# Minibinder interface with a BACON domain-containing protein

The target was a BACON domain-containing protein from Bacteroidota.

Target sequence: MTQRTILTTLLLVSFGLATFAQGKNVTVKITDLEKVTTTVQNASSSSSSSCGTSDFPVYQGTETLDVDIADLTWISVRHDLSPSDPNYIKLELTFKNGTTGIYEMVRYIRFTGKTEEGNFAIQVKDINTIEIVP

Starting binder: SFKDRIKRAARKAFRELQGLGDDAEVFVAAPRKKVKKDGKWVTVYVVFIYDYERDELFSFNLEVEPSDSDETIYERASAKIYLVLLKHYASQ

Co-folded model of the target and the binder:
């Protein structure tokens, strides 16, 4: 009884932690500033190391907004727009419902994932566009 | 500004814990965020630290208020920075 109770509790905790450190099953096509397009599986955005922060934080005005990359259809890195801080970069996000908005992100955040040739990573400052593959 | 107090404390703590020289470039940002904790909305600061020499970005949430002393802000930032650095080097 005690061992089964402990095992059941551990299983339930594991389900509750399913979103921790798990990459999304999202495929994207990232086009860099040299116009090279790479198809990237299990794509996410991240820091080199983080504690308690979200994967895709963007800023609009004075507030941080956490975006789920799976809710997007398109990301355009607006290098033509001036950010509010030299270490930010402007993003134009298009959501699945068709709405579009301009946001900011720390320009050193990396988009990472898997390709057939191995792990892929690129900083947002070096990206032109990201297409979220349905 | 309060963000400037956070940035100075975090930059100082990061340089000390990472062993950086005075000439090393370090970027720090601390955008504000509201999060729900125990049913209440609280304000936290999402601290980003970029080490230009290593091309590494670190981030953590920092719970501080303008009424906190600079020593308190530094101590809380140091604790978080220690954790993200420990996590980073353990994964290599």
């Amino acid at each position: 009884m005690t061992q089964r109770t402990i095992l059941t509790t551990l299983l339930l905790v594991s389900f509750g932690l399913a979103t921790f450190a798990q990459g999304k099953n999202v495929t994207v096509k990232i086009t860099d500033l040299e116009k090279v397009t790479t198809t990237v599986q299990n794509a996410s955005s991240s820091s080199s190391s983080s504690c308690g922060t979200s994967d895709f934080p963007v800023y609009q005005g004075t507030e941080t907004l956490d975006v789920d990359i799976a809710d997007l259809t398109w990301i355009s890195v607006r290098h033509d727009l001036s950010p509010s801080d030299p270490n930010y970069i402007k993003l134009e996000l298009t959501f699945k419902n068709g709405t579009t908005g301009i946001y900011e992100m720390v320009r050193y955040i990396r988009f990472t994932g898997k390709t057939e040739e191995g792990n892929f990573a690129i900083q947002v400052k070096d990206i032109n566009t990201i297409e979220i593959v349905p | 500004s309060f963000k400037d107090r956070i940035k100075r404390a975090a930059r100082k703590a990061f340089r000390e814990l990472q062993g950086l020289g005075d000439d090393a470039e370090v970027f720090v940002a601390a955008p504000r965020k509201k999060v729900k904790k125990d049913g209440k909305w609280v304000t936290v600061y999402v601290v980003f630290i970029y080490d230009y020499e290593r091309d590494e970005l670190f981030s953590f949430n920092l719970e501080v208020e303008p009424s906190d002393s600079d020593e308190t802000i530094y101590e809380r930032a140091s604790a978080k920075i220690y954790l993200v650095l420990l996590k980073h080097y353990a994964s290599q």

All structures and effects on binding described here were predicted by computation, not measured.

## The binder's sheet

The first trial built Phe27Ile + Val46Thr from the starting design. This variant was the stronger predicted binder and became the current lead. Phe27 had rested against the target's Asn87 and Tyr108, while Ile27 also reached Tyr88 and Val106, suggesting that a branched aliphatic side chain fitted this largely hydrophobic patch better. Thr46 met the target's Thr53, as valine had. Neither replacement was tested alone.

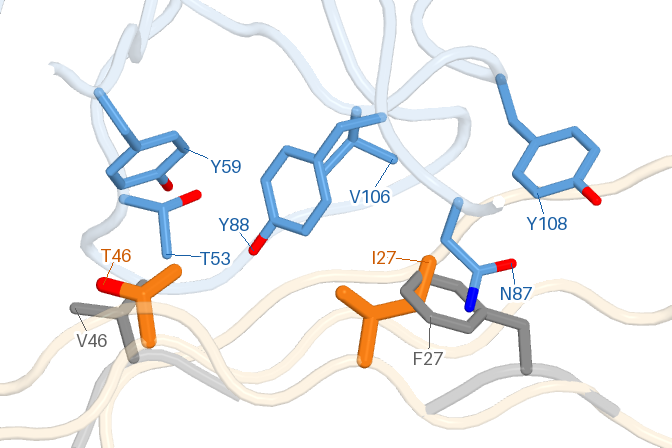
Phe27Ile + Val46Thr near the target's Thr53, Asn87, Tyr88, Val106 and Tyr108, with old side chains gray, new ones orange and target residues blue. These views use one predicted model apiece and draw its polar contacts as dashes; the text follows the consensus of the predictions, so the two can differ.

With Glu53Asp + Ser59Gln, the binder was expected to bind less strongly than the current lead. Position 53 made no lasting contact in either form. Gln59 kept serine's hydrogen bonds to the target's Ser47 and Thr53 and its backbone pairing with Ser49 and Cys51, and added contacts with Ser50 and Ser54. The contacts did not explain the decline.

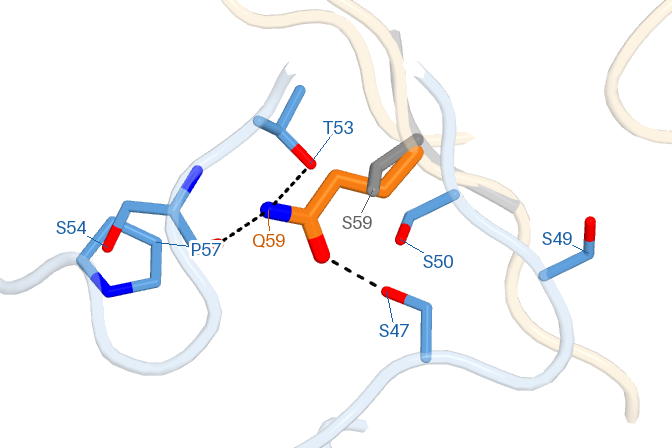
Ser59Gln among the target's Ser47, Ser49, Ser50, Thr53 and Ser54.

Placed in the current lead, Asp55Glu + Glu56Asp + His88Phe appeared favorable to predicted binding, and all three were carried forward. Glu55 gave up a hydrogen bond to the target's Gln123, which the binder's Tyr50 now bonded. Asp56 preserved the contacts with the target's Ser48 and the salt bridge to Arg110. Phe88, on the second helix, covered the target's Ser48 as well as Ser49, where histidine had met only Ser49. The broader packing may have helped, although its share was not isolated.

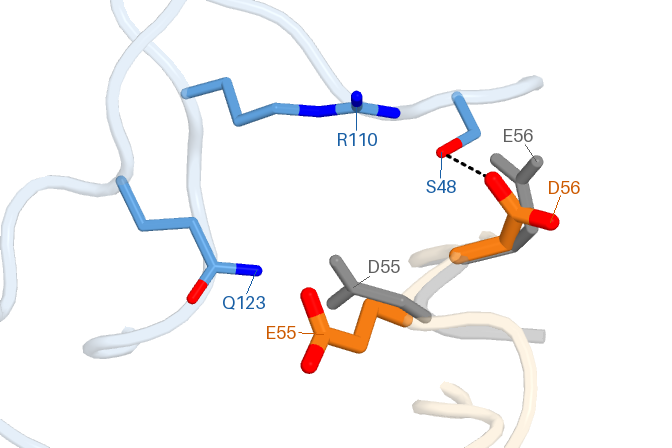
Glu56Asp and Asp55Glu beside the target's Ser48, Arg110 and Gln123.

The computed effect of Phe48Leu + Leu57Phe + Phe60Asp on binding was strongly unfavorable, and no reliable pose emerged. Phe48 had lain against the target's Val106, and Leu57 against Ser47, Tyr108 and Ile109. Reshaping both may have spoiled the hydrophobic fit. Phe60 had hardly met the target, but a charge there could have disturbed the binder's own fold.

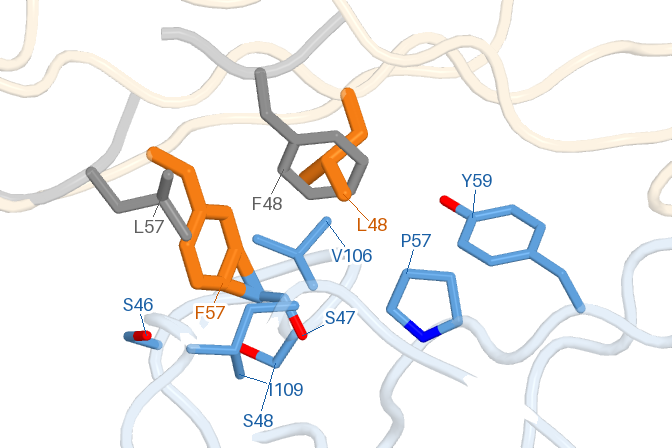
Leu57Phe and Phe48Leu near the target's Ser47, Val106 and Ile109.

## Around the target's serine-rich stretch

With Ala29Val + Phe88Leu included, the binder was predicted to fall far behind the current lead. Val29 lost alanine's contact with the target's Tyr59, and the neighboring Ile27 came away from the target's Asn87 and Tyr88, which the binder's Val28 now met. Leu88 only grazed the target's Ser49. Both a disturbed first strand and the loss of the flat ring could have contributed.

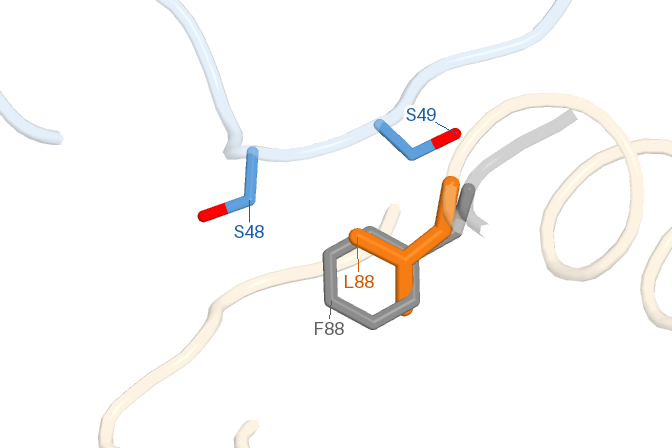
Phe88Leu beside the target's Ser48 and Ser49.

The Ala30Leu + Ser59Gly + Phe60Leu variant was a much weaker binder in the model. Leu30 added the target's Tyr59 to alanine's contact with Thr62, and position 60 stayed marginal. Gly59 lacked the hydroxyl that had bonded the target's Ser47 and Thr53, and backbone pairing weakened at both positions 59 and 57. Flexible glycine probably loosened the strand that joined the binder to the target.

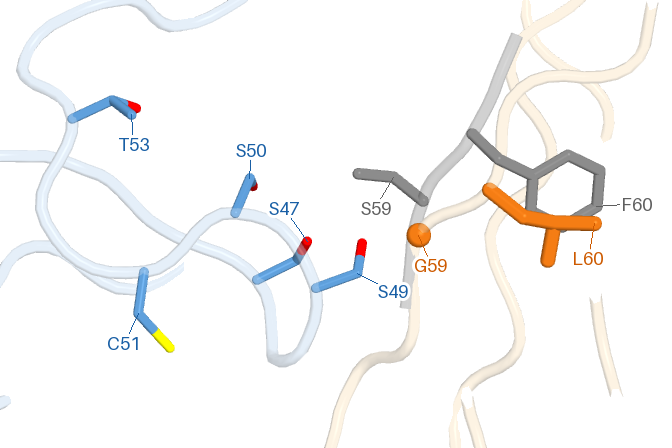
Ser59Gly and Phe60Leu along the target's Ser47, Ser49, Cys51 and Thr53.

Given Gln18Met + Ser59Gln + Lys87Ala, the binder was expected to bind far less strongly. Position 18 had no persistent target contact, and Gln59 again retained serine's bonds. Ala87 could not make lysine's hydrogen bond to the backbone of the target's Ser50, and the binder's Val84 stopped packing against the target's Ser49. These small changes did not readily account for so large a drop.

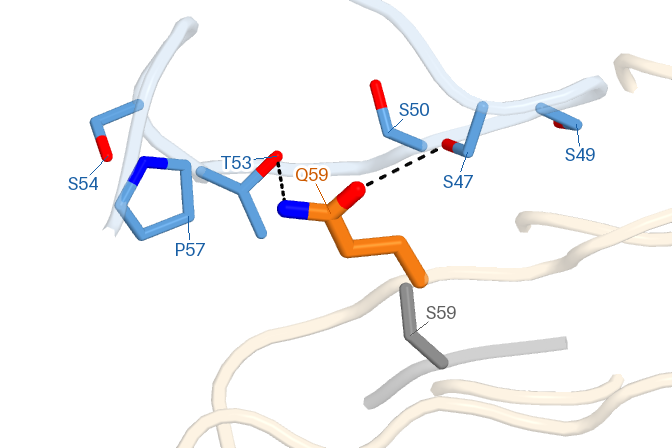
Ser59Gln near the target's Ser47, Ser49, Ser50 and Thr53.

Tyr52Phe + Leu57Pro + Lys87Trp seemed highly unfavorable to predicted binding, leaving no dependable pose. Tyr52 had only brushed the target, and Lys87 had supplied one bond. Leu57, however, had paired its backbone with the target's Ser48 and Ser49. Proline lacks the amide hydrogen for such pairing, which made it the likeliest cause.

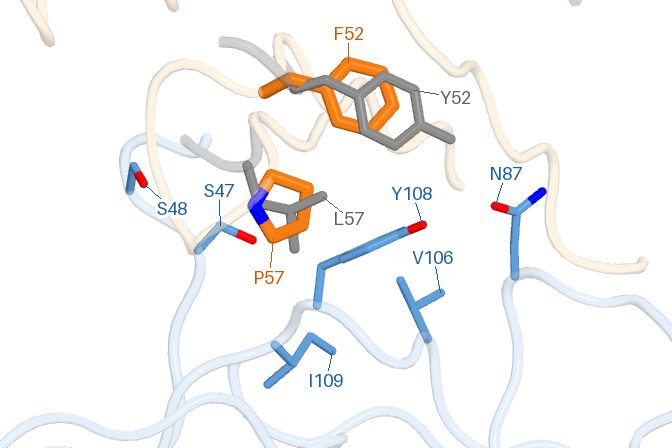
An overlay of Leu57Pro and Tyr52Phe near the target's Ser48, Asn87, Tyr108 and Ile109.

For Thr46Trp + Phe48Arg + Phe60Tyr, the modelled effect on binding was severely unfavorable, and the binder could not be placed with confidence. A bulky ring replaced the threonine against the target's Thr53, and a charge replaced the phenyl group against Val106. Crowding or a buried charge seemed more plausible causes than an extra hydroxyl at position 60.

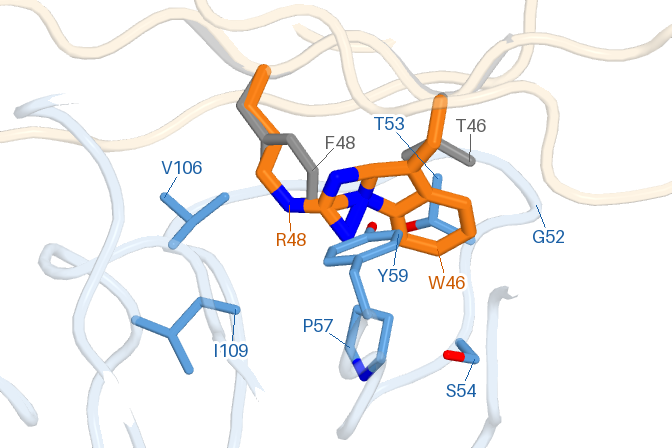
An overlay of Thr46Trp and Phe48Arg near the target's Thr53, Tyr59 and Val106.

## The first strand, its loop and the second helix

Carrying Pro31Asp + Phe48Tyr, the binder was predicted to underperform the current lead. Tyr48 stayed against the target's Val106 and gained a hydrogen bond to Tyr59. Asp31 made no lasting contact, while the binder's Ala30 and Arg32 lost their hold on the target's Thr62, Thr64 and Asp66. Proline had scarcely touched the target, but its rigidity may have positioned these neighbors.

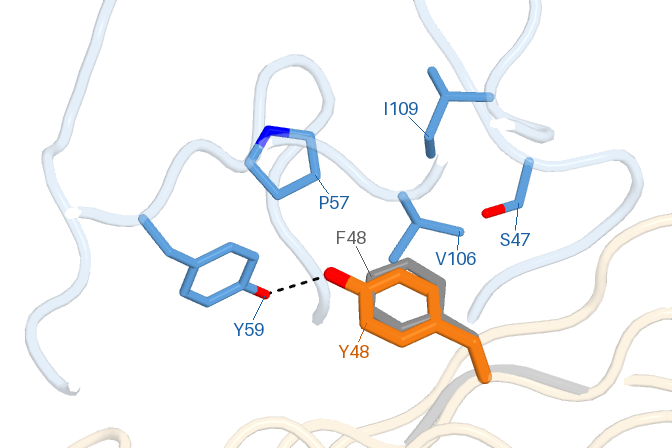
Phe48Tyr between the target's Tyr59 and Val106.

Built from the current lead, Glu25Arg + Phe88Lys was the weaker predicted binder. Glu25 had bonded to and packed against the target's Asn87, whereas Arg25 bonded to Tyr108 instead. Lys88 made only glancing contact with the target's Ser48 and Ser49, so a flexible, charged chain seemed a poor substitute for the ring.

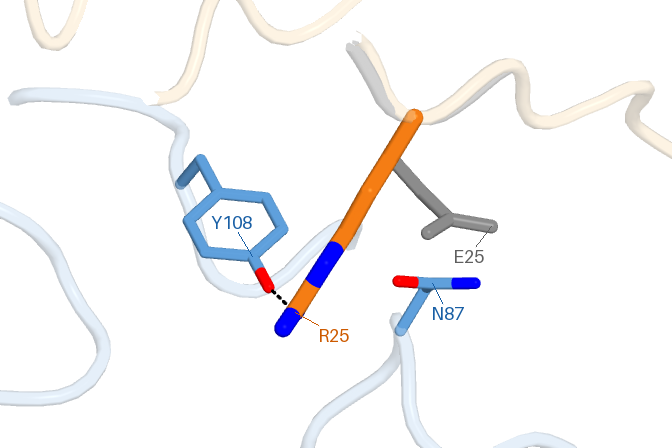
Glu25Arg near the target's Asn87 and Tyr108.

After Ile27Leu + Lys87Leu, the binder was expected to hold the target less strongly. Leu27 kept only the target's Asn87, losing Tyr88, Val106 and Tyr108. Because leucine and isoleucine are isomers, this suggested that shape mattered as well as hydrophobicity. Leu87 also gave up the bond to the target's Ser50 backbone.

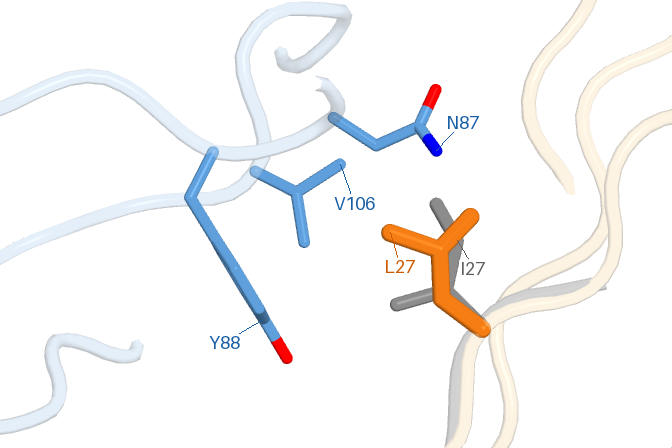
Ile27Leu beside the target's Asn87, Tyr88 and Val106.

In the model, Ala29Leu + Glu55Asp + Leu57Ala appeared very unfavorable to binding, with no trustworthy pose. Alanine at 57 could still offer backbone bonds, but could hardly fill leucine's space against the target's Tyr108 and Ile109. Added bulk at 29, facing the target's Tyr59, or shortening the loosely engaged Glu55 may also have mattered.

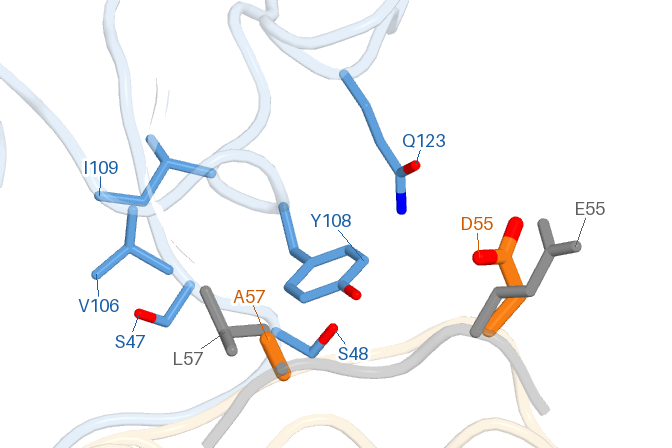
An overlay of Leu57Ala and Glu55Asp near the target's Tyr108, Ile109 and Gln123.

The predicted effect of Ile27Asp + Asn61Asp + Phe88Tyr was strongly unfavorable, and the pose became uncertain. Asp27 brought a charge to the patch around the target's Val106. Asp61 lacked the amide that had probably donated Asn61's hydrogen bond to the target's Gly52 backbone. The effect of Tyr88 in the binder could not be separated from these.

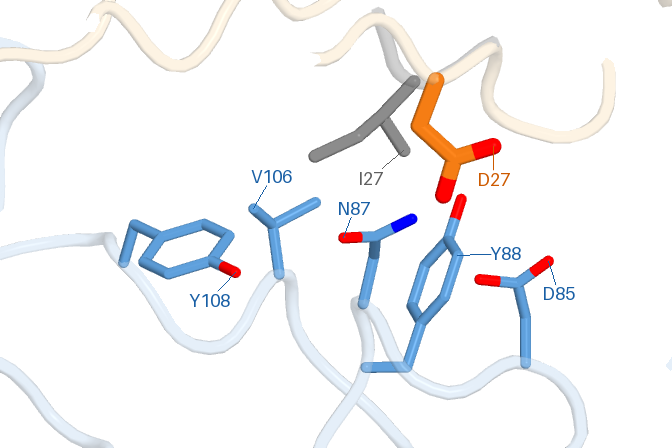
An overlay of Ile27Asp near the target's Asp85, Asn87, Tyr88, Val106 and Tyr108.

With Ala29Trp + Lys87Asp, the binder trailed the current lead by a wide predicted margin. Trp29 extended alanine's contact with the target's Tyr59 to Pro57, Val58, Thr64, Tyr88 and Val106. Asp87 exchanged the bond to the target's Ser50 for one to Ser49. The extra contact did not yield a better design, perhaps because the large ring or the reversed charge strained the fit.

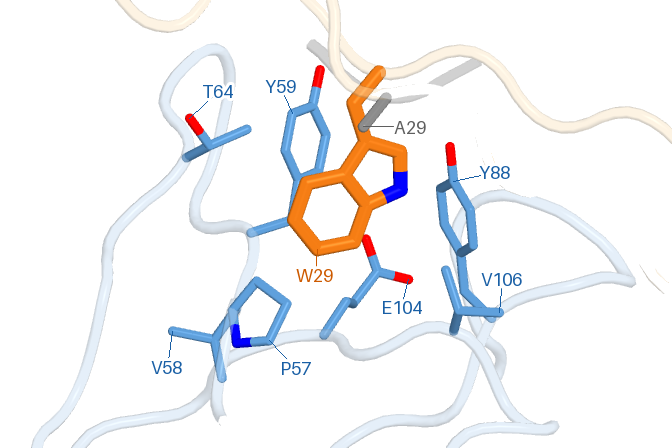
Ala29Trp among the target's Pro57, Val58, Tyr59, Thr64, Tyr88 and Val106.

The Ala30Gly + Lys87Pro variant was computed to be the weaker binder. Without its methyl group, position 30 left the target's Thr62, and the salt bridge from the binder's Arg32 to the target's Asp66 disappeared. Pro87 lost the bond to the target's Ser50 and may have distorted the helix.

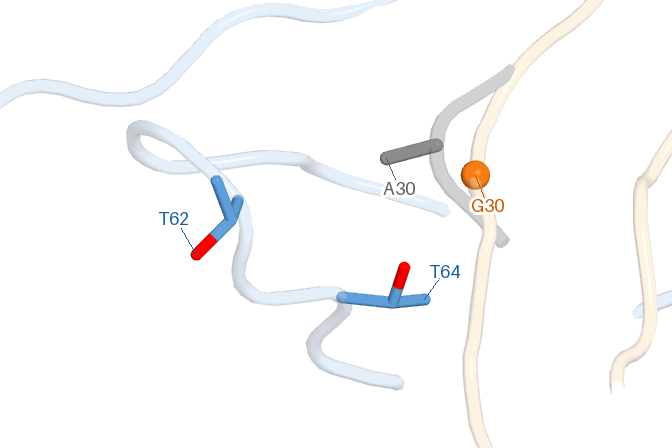
Ala30Gly near the target's Thr62 and Thr64.

## Polar contacts across the sheet

With Glu55Asp + Phe88Met, predicted binding was far weaker. Unlike the loosely engaged glutamate, Asp55 bonded to the target's Arg110 and Gln123. However, the binder's Tyr50 lost its bond to Gln123, its Arg32 left the target's Thr64 and Asp66, and Met88 merely skimmed the target's Ser49. The new polar bonds apparently did not make up for these losses.

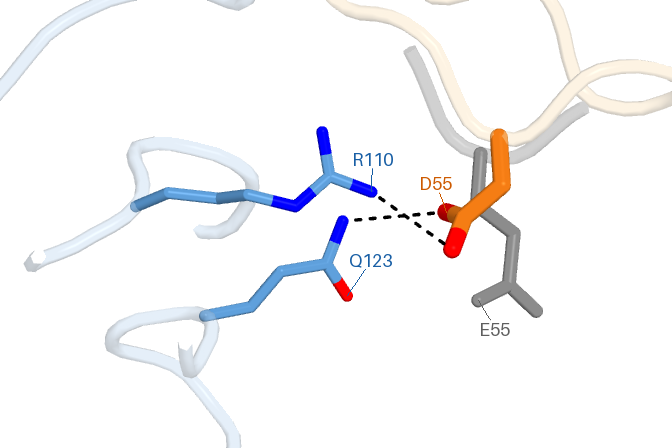
Glu55Asp beside the target's Arg110 and Gln123.

Glu25Thr + Thr46Gln + Ser59Tyr seemed very unfavorable to modelled binding, and the binder shifted on the target. Thr25 nearly lost touch with the target's Asn87, and Gln46 moved from the target's Thr53 to Pro57 and Tyr59. The tyrosine at binder position 59 only leaned on the target's Ser47, with serine's hydrogen bonds and backbone pairing gone. The ring was probably too large for this site.

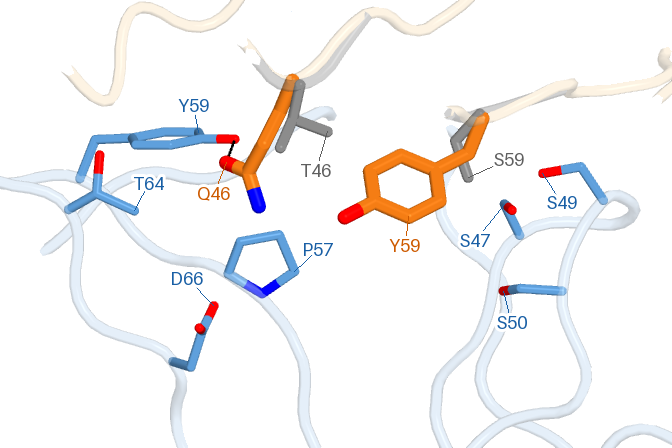
Ser59Tyr and Thr46Gln near the target's Ser47, Ser49, Pro57 and Tyr59.

The effect of Phe48Tyr + Lys80Met + Lys87Ala on predicted binding was roughly null, and the current lead was kept. Tyr48 again bonded the target's Tyr59 while resting on Val106. Met80 reached the target's Cys51, where lysine had made no lasting contact, and Ala87 lost the bond to Ser50. Gains may have offset losses, but the trial showed that neither Tyr48 nor Ala87 necessarily lowered predicted binding.

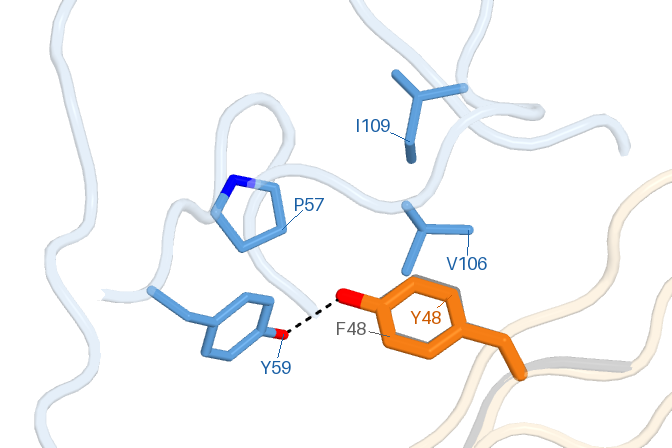
Phe48Tyr near the target's Pro57, Tyr59, Val106 and Ile109.

## The complex as a whole

The best design carried Phe27Ile + Val46Thr + Asp55Glu + Glu56Asp + His88Phe. It had a confidently modelled interface and was predicted to bind far better than the starting design.

Final binder: SFKDRIKRAARKAFRELQGLGDDAEVIVAAPRKKVKKDGKWVTVYTVFIYDYEREDLFSFNLEVEPSDSDETIYERASAKIYLVLLKFYASQ

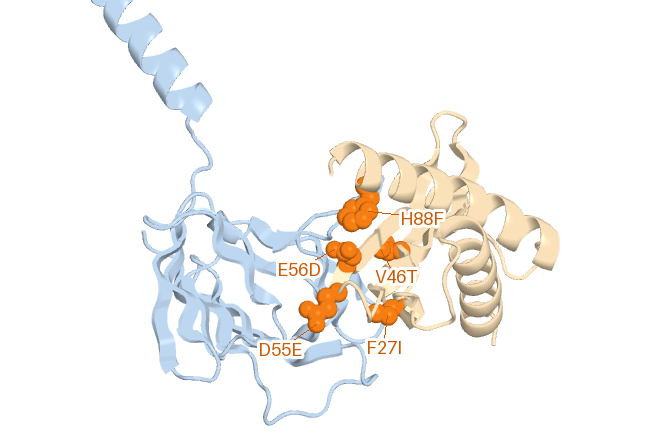
The final complex, with the target pale blue, the binder pale orange and side chains that differ from the start as orange spheres.

Although every trial combined replacements, the predictions favored a consistent arrangement. Binder positions 57 and 59 paired with the target's backbone from Ser48 to Cys51, with leucine preferred at 57 and small, hydrogen-bonding serine at 59. The hydrophobic patch around the target's Val106, Tyr108 and Ile109 was best met by Leu57, Ile27 and an aromatic ring at 48.

On the binder's helix, Val84 and Phe88 covered the target's serines, while Lys87 supplied a bond that was dispensable in one combination. The loop did best with small alanines at 29 and 30 and proline at 31. Polar support came from the binder's Glu25, Arg32, Tyr50, Asp56 and Asn61, bonding respectively to the target's Asn87, Asp66, Gln123, Arg110 and Gly52.

The predictions argued against proline or glycine in the pairing strand, charges at 27 or 48, added bulk at 29, 46 or 59, and trading away Phe88. They favored preserving strand pairing and close fit over simply adding contacts.